Side-chain swaps at a nanobody interface with an Exiguobacterium transposase family protein

A lysine projecting from a strand, its charge met by paired aspartates of the starting nanobody, is the most distinctive residue of this site on a transposase family protein from Exiguobacterium. The surrounding strands and loops offer tyrosines, arginines and exposed backbone.

Target sequence: MDRTLERLDERLSVTLLSVEESQIHVEARLSSSGASCPRCDCHSSRRHSMYTRTWMDIPEGAIPVSVRLALPKWFCDEYDCAQSVFAERLEWLPSYNRRSSRLDSQIRALAFSMSALQTERVCSQFGIRISHDAVLRLVYKTSVNEATSPFRRDR

Starting nanobody sequence: DVQLVESGGGLVQPGGSLRLSCAYSGSGYILLDVDWYRQAPGKERELVAGIQVGYGGFADSTNYADSVKGRFTISRDSAKNTVYLQMNSLKPEDTAVYYCNALMETPRYVAAYWGQGTQVTVSS

The two are predicted to dock like this:
Amino acid sequence: MDRTLERLDERLSVTLLSVEESQIHVEARLSSSGASCPRCDCHSSRRHSMYTRTWMDIPEGAIPVSVRLALPKWFCDEYDCAQSVFAERLEWLPSYNRRSSRLDSQIRALAFSMSALQTERVCSQFGIRISHDAVLRLVYKTSVNEATSPFRRDR
Amino acid sequence: DVQLVESGGGLVQPGGSLRLSCAYSGSGYILLDVDWYRQAPGKERELVAGIQVGYGGFADSTNYADSVKGRFTISRDSAKNTVYLQMNSLKPEDTAVYYCNALMETPRYVAAYWGQGTQVTVSS
């Protein structure tokens, strides 16, 4: 499990693993010494507090996996910066999805070859909980992101 | 713009109760968590309680400072965009200005925002 999470981000480590008949629960932390403020780009190493993100990740032997990650919040100490507290944005864990980007990629690959309803059924057999409506939204987002996404960063 | 407005503070006798509200508003943001802090005169701002929003079918998570466990309860009403701090069995040492701090995510960054604070005074 540690090495599986390290593929998402090498700073990730498992702090607790709980295995139930139908669900694996993983608690993890992000080892970080600091982050850059999103407003002023100044680096901070002064930790404010912690918060939690939870997501579904790649199943283990067809058993669903959920991850609960403790993440640091940082002070921005720059005198003229309006941002007082911030956190690092994780590219591999989009805000609106409760699945990792790597799990979404696997679902997308199935959805390329079959209907959203068939994708839902196949996913269920492999321990992936996703509705066909969520599959459709995932495919739609991919098409928009590749062409002209309002979600894309400016260049 | 993200806006946070605390309310519900006031003067109460020891053993009394108050409910604080933190109303959050703004477009283009997703709420990740809300923490309640307090600051008594001449003291450092300290964490009182926190709630982490459970998305995707996960339940909200809560945490409390040892000094308030069993007396304070943090909760969220997503329909009203409001987080509450129910404070029971209030003691004089709970007297402080209470602040909410909301962590919000956008497509570009994750940032926290403070409210203006609401005064709680526990006195006989």

Numbering is sequential along each chain and follows no antibody scheme. The lysine is target Lys73, and its partners are binder Asp33 and Asp35. Each variant is made from the running best and compared with it. Every structure, and every gain, loss or lack of change, is a computed estimate rather than a measurement.

1. Together, G28K, V34A, G57A and A112T give a better predicted binder, which becomes the running best. In CDR3, Thr112 keeps alanine's backbone hydrogen bonds to target Gln83 and Val85, and its hydroxyl adds a bond to the Val85 backbone. Binder Lys28 and Ala57 make backbone hydrogen bonds to target Tyr96 and Ser66, respectively, while position 34 still has no steady contact. No single swap can be credited.

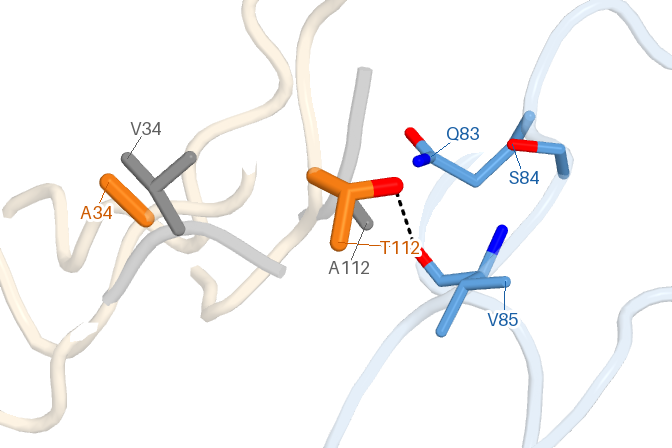
A112T and V34A with target Gln83, Ser84 and Val85, showing old side chains in gray, new ones in orange and target residues in blue. Here and below, any dashes link polar atoms that lie close in one sampled model; only those that persist from model to model count as bonds in the text.

2. Y109G in CDR3 is predicted to stabilize the complex and is carried forward. Tyrosine rests against target Pro38, which glycine only grazes, but binder Glu105 gains a salt bridge and Thr106 a backbone hydrogen bond with target Arg89. Removing the bulky ring may let the loop settle against this arginine.

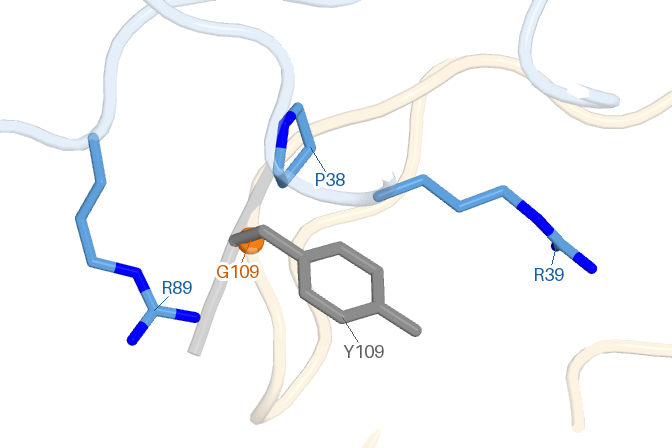
Y109G with target Pro38, Arg39 and Arg89.

3. V110I leaves predicted binding essentially unchanged and is not kept. Either CDR3 residue pairs its backbone with that of target Ala87 and lies against Ala87 and Arg89. The extra methyl group apparently fits but finds nothing new to touch.

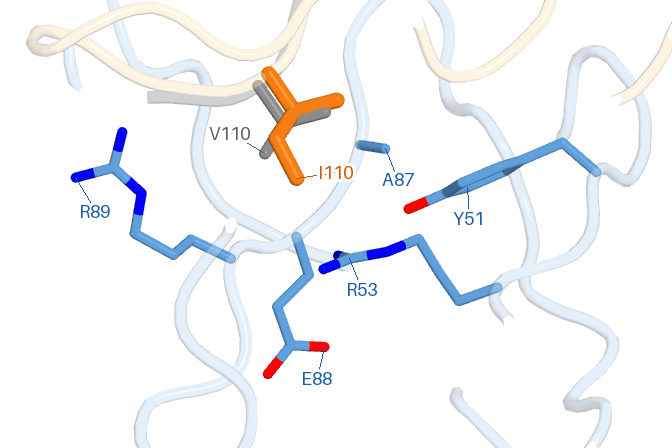
V110I among target Tyr51, Arg53, Ala87 and Arg89.

4. With Y55T in CDR2, the variant is a comparable predicted binder, so tyrosine stays. The ring's packing against target Thr54 and Arg98 gives way to hydroxyl hydrogen bonds with Thr54, while the existing backbone bond persists. The polar gains may offset the lost packing.

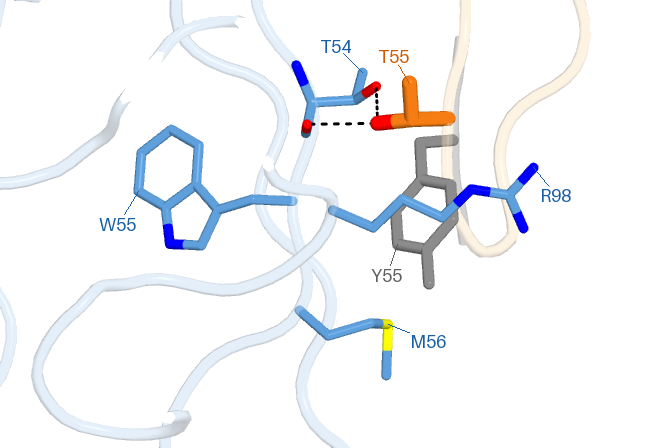
Y55T beside target Thr54, Trp55, Met56 and Arg98.

5. G109S makes little difference to predicted stability, and glycine is retained. Serine restores contact with target Pro38, while binder Gln52 loses its hydrogen bond to target Thr52. Since serine does about as well as glycine, the earlier gain probably reflects small size more than glycine's special flexibility.

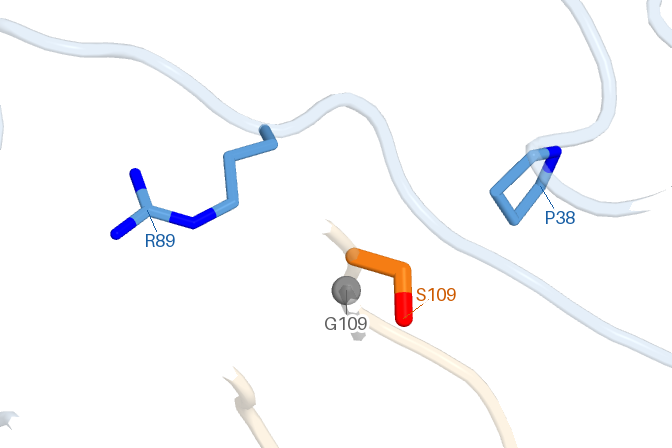
G109S near target Pro38 and Arg89.

6. The CDR2 swap A57N is predicted to be neutral and is set aside. Alanine touches target Gln23 and bonds through its backbone to Ser66, whereas asparagine hydrogen-bonds to target Arg129. This looks like an even exchange.

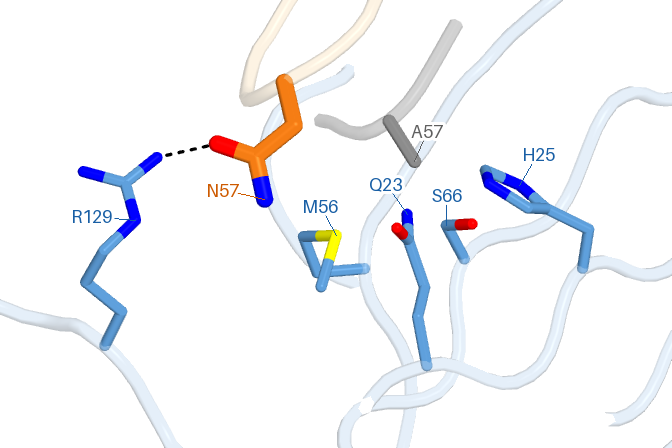
A57N with target Gln23, His25, Ser66 and Arg129.

7. E105A yields a far poorer predicted binder and is discarded. In the running best, this CDR3 glutamate forms salt bridges with target Arg53 and Arg89 and lies against Ser95. The alanine variant cannot be placed reliably on the target, so its contacts are unknown, but the likely cause is the loss of a negative charge facing the arginines.

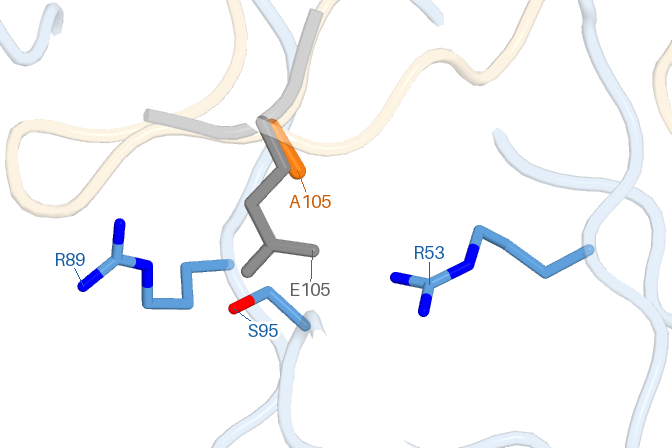
E105A laid onto the earlier design's pose, with target Arg53, Arg89 and Ser95.

8. Predicted binding holds steady with K28I in CDR1, and lysine remains. Here lysine only brushes target Tyr96, and isoleucine makes no lasting contact. With so little engagement, the choice between a charged and a hydrophobic side chain seems unimportant.

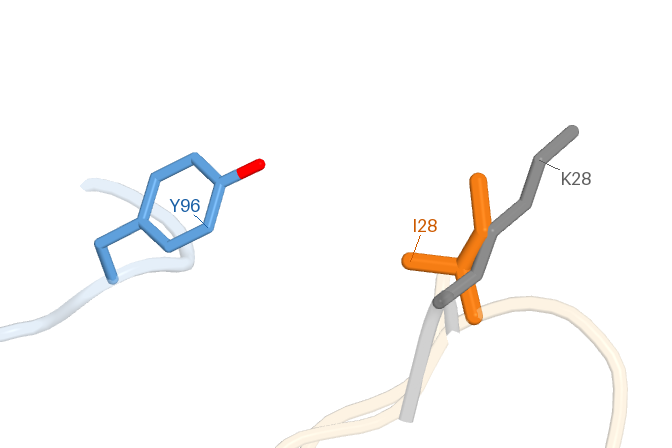
K28I near target Tyr96.

9. I30L is neither a better nor a poorer predicted binder and is not adopted. Leucine preserves this CDR1 position's contact with target Tyr96 but gives up Ser95. Either isomer appears to offer the tyrosine enough nonpolar surface.

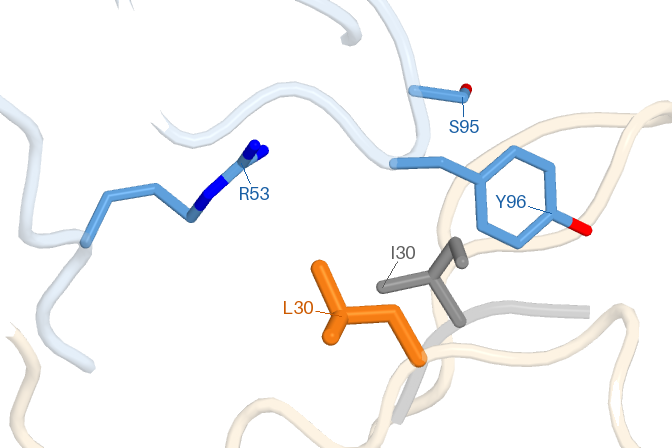
I30L with target Arg53, Ser95 and Tyr96.

10. A111W in CDR3 is predicted to stabilize the complex, making a new running best. Alanine contacts target Gln83 and Phe86, whereas the indole spans Pro38, Arg39 and Gln83. A broad aromatic face suits proline rings and arginine side chains, which may explain the gain. The binder also shifts, bringing its Asp33 against target Tyr51, its Asp35 into a salt bridge with Lys73 and its Tyr37 into a hydrogen bond with His48, at the expense of CDR2 hydrogen bonds to target Thr52 and Thr54.

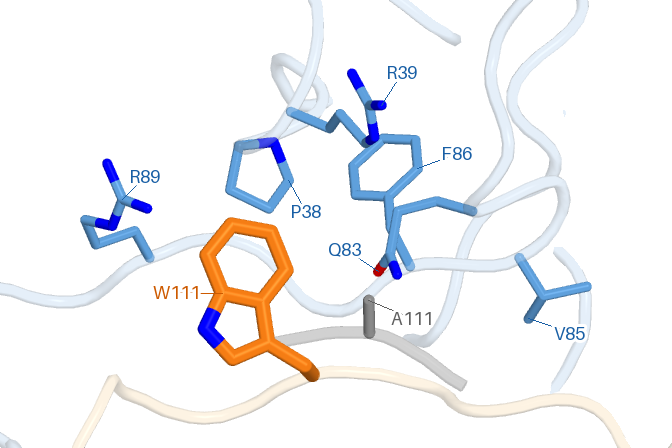
A111W among target Pro38, Arg39, Gln83 and Phe86.

11. Restoring the original residue with A57G has no appreciable effect on predicted binding, so alanine stays. In the shifted arrangement, both residues merely skim target His25, and the methyl group seems to contribute little.

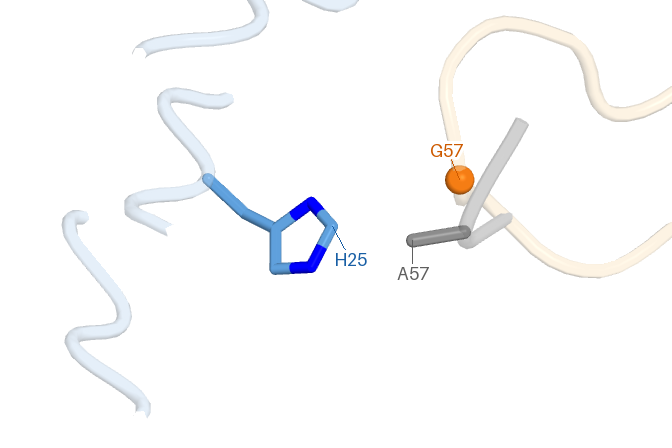
A57G beside target His25.

12. D33E in CDR1 is predicted to destabilize the complex greatly and is rejected. Glutamate keeps the salt bridge with target Lys73 but loses aspartate's close fit against Tyr51 and Lys73. The binder moves, separating its Asp35 from target Lys73 and its Tyr37 from target His48. Because the charge is unchanged, the extra methylene probably upsets the spacing of this polar network.

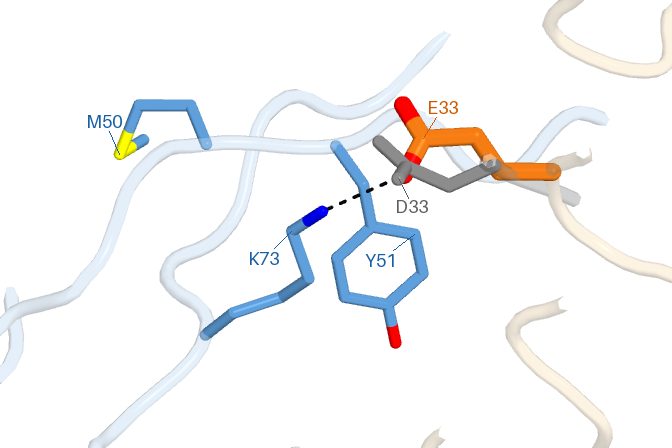
D33E with target Met50, Tyr51 and Lys73.

13. Combining I30E, F58I, A59M and G109D produces a much poorer predicted binder, and none is kept. Binder Glu30 and Asp109 gain salt bridges with target Arg98 and Arg89, respectively. However, where binder Phe58 covers target His25, Thr54, Ser66 and Arg68, isoleucine reaches only Arg68, and position 59 remains marginal. Lost aromatic packing is a plausible cause, though it cannot be separated from the other changes.

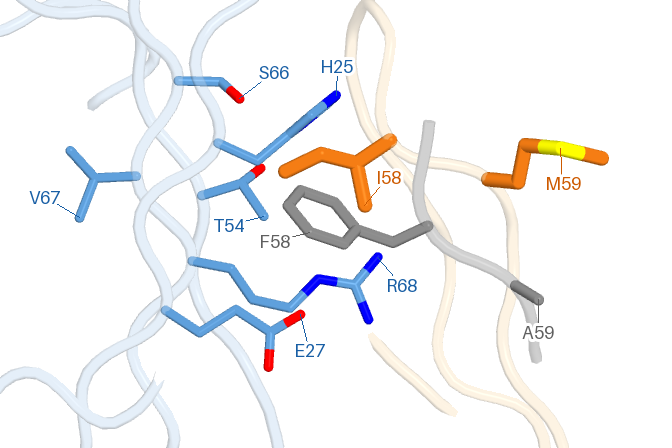
F58I and A59M with target His25, Thr54, Ser66 and Arg68.

14. Y29P, D33E, F58Y and P107N are jointly predicted to destabilize the complex severely, leaving the running best in place. Binder Tyr58 broadens the ring's contacts and hydrogen-bonds to the backbone of target Val26. The backbone of binder Asn107 bonds to target Arg89, while Pro29 finds no steady partner. Yet the pose moves, and binder Asp35 and Tyr37 lose their partners just as with D33E alone, so that swap may suffice to explain the result.

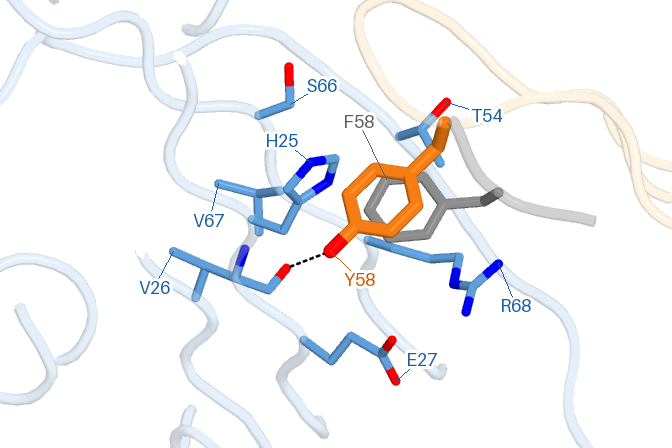
F58Y among target His25, Val26, Glu27, Thr54 and Arg68.

15. The variant carrying I30V, F58L, L103F and P107A is a far poorer predicted binder and is dropped. Binder Val30 still meets target Tyr96, Phe103 adds target Phe86, and the Ala107 backbone bonds to target Arg89, but Leu58 retains only target Thr54. The binder shifts, and its Asp35 and Tyr37 again disengage. Crowding near target Lys73 or loss of the ring at binder position 58 could be responsible, but neither is tested alone.

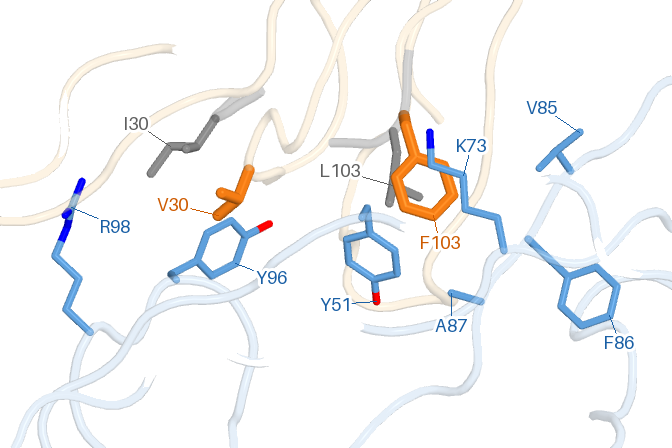
L103F and I30V with target Tyr51, Lys73, Phe86 and Tyr96.

16. A large destabilization is predicted for W111I, so tryptophan is retained. Isoleucine touches target Pro38 and Gln83 but not Arg39, and as the pose changes, binder Tyr37 loses target His48. Taken with alanine's showing at this position, the result suggests that the indole's reach and flat face matter beyond simple hydrophobicity.

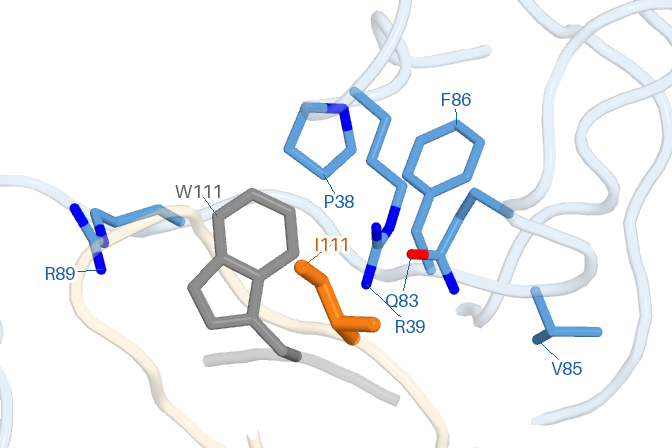
W111I beside target Pro38, Arg39 and Gln83.

17. L32Y in CDR1 makes a much poorer predicted binder and is not carried forward. Tyrosine keeps leucine's contacts with target Tyr51 and Arg53, reaches Asn97, and hydrogen-bonds to Arg53 and the Ser95 backbone. However, the binder is displaced, parting its Asp33 from target Tyr51 and its Asp35 from Lys73. Accommodating the ring seems to cost more than its new contacts return.

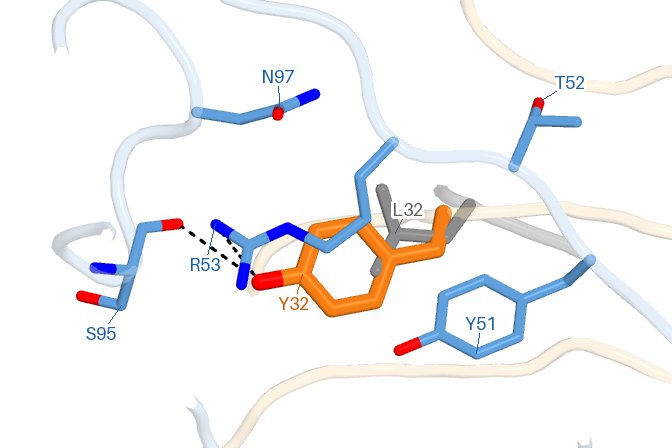
L32Y with target Tyr51, Arg53, Ser95 and Asn97.

18. P107I in CDR3 is predicted to destabilize the complex, and proline stays. Isoleucine lies against target Tyr96, which proline scarcely reaches, so the contacts do not explain the decline. Proline may help to hold the loop's shape.

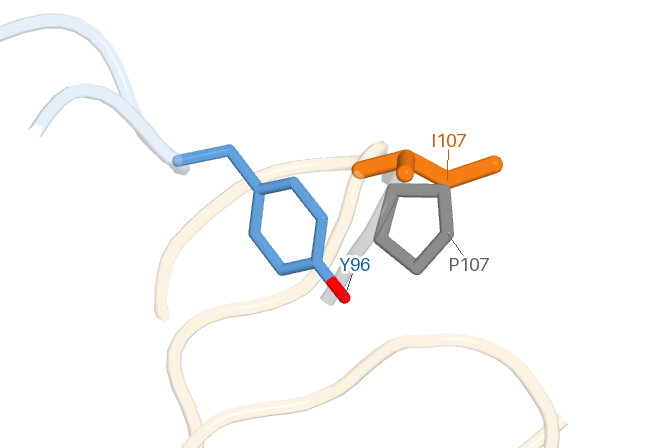
P107I near target Tyr96.

The overall best is variant 10, which carries G28K, V34A, G57A, Y109G, A111W and A112T. It is a far better predicted binder than the starting nanobody, and its interface is modelled with confidence.

Final sequence: DVQLVESGGGLVQPGGSLRLSCAYSGSKYILLDADWYRQAPGKERELVAGIQVGYGAFADSTNYADSVKGRFTISRDSAKNTVYLQMNSLKPEDTAVYYCNALMETPRGVWTYWGQGTQVTVSS

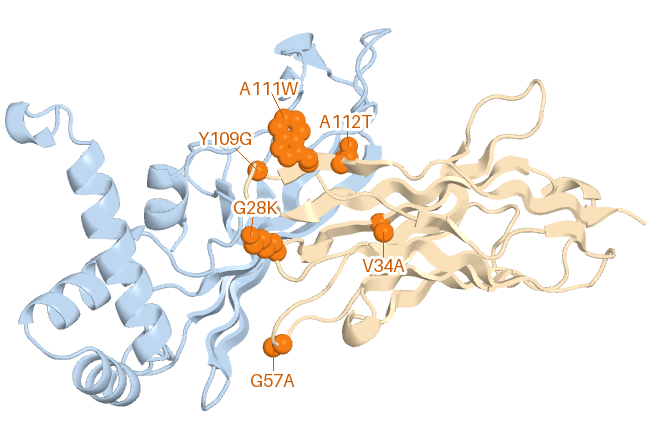
The whole final complex, with the target in pale blue, the binder in pale orange and side chains that differ from the start as orange spheres.

Against this target, the predictions favor precisely placed acids. Binder Glu105 faces target arginines, Arg53 and Arg98 in the final complex, while the short Asp33 joins Asp35 at target Lys73. They also favor a broad aromatic at binder position 111, across target Pro38, Arg39 and Gln83, supported by a small residue at 109, proline at 107 and leucine at 32. Binder Phe58 on the target's strands, Leu103 beside target Tyr51 and Thr112 along target Gln83 and Val85 also carry the interface, although the evidence for them comes only from combined swaps.

Binder positions 28, 30, 55, 57 and 110 tolerate the single swaps tried. The predictions argue against removing the charge at 105, lengthening the acid at 33, shrinking the side chain at 111 or placing a bulky ring at 32. New local contacts are not expected to help when they come with a shift that draws the binder's Asp35 and Tyr37 away from target Lys73 and His48.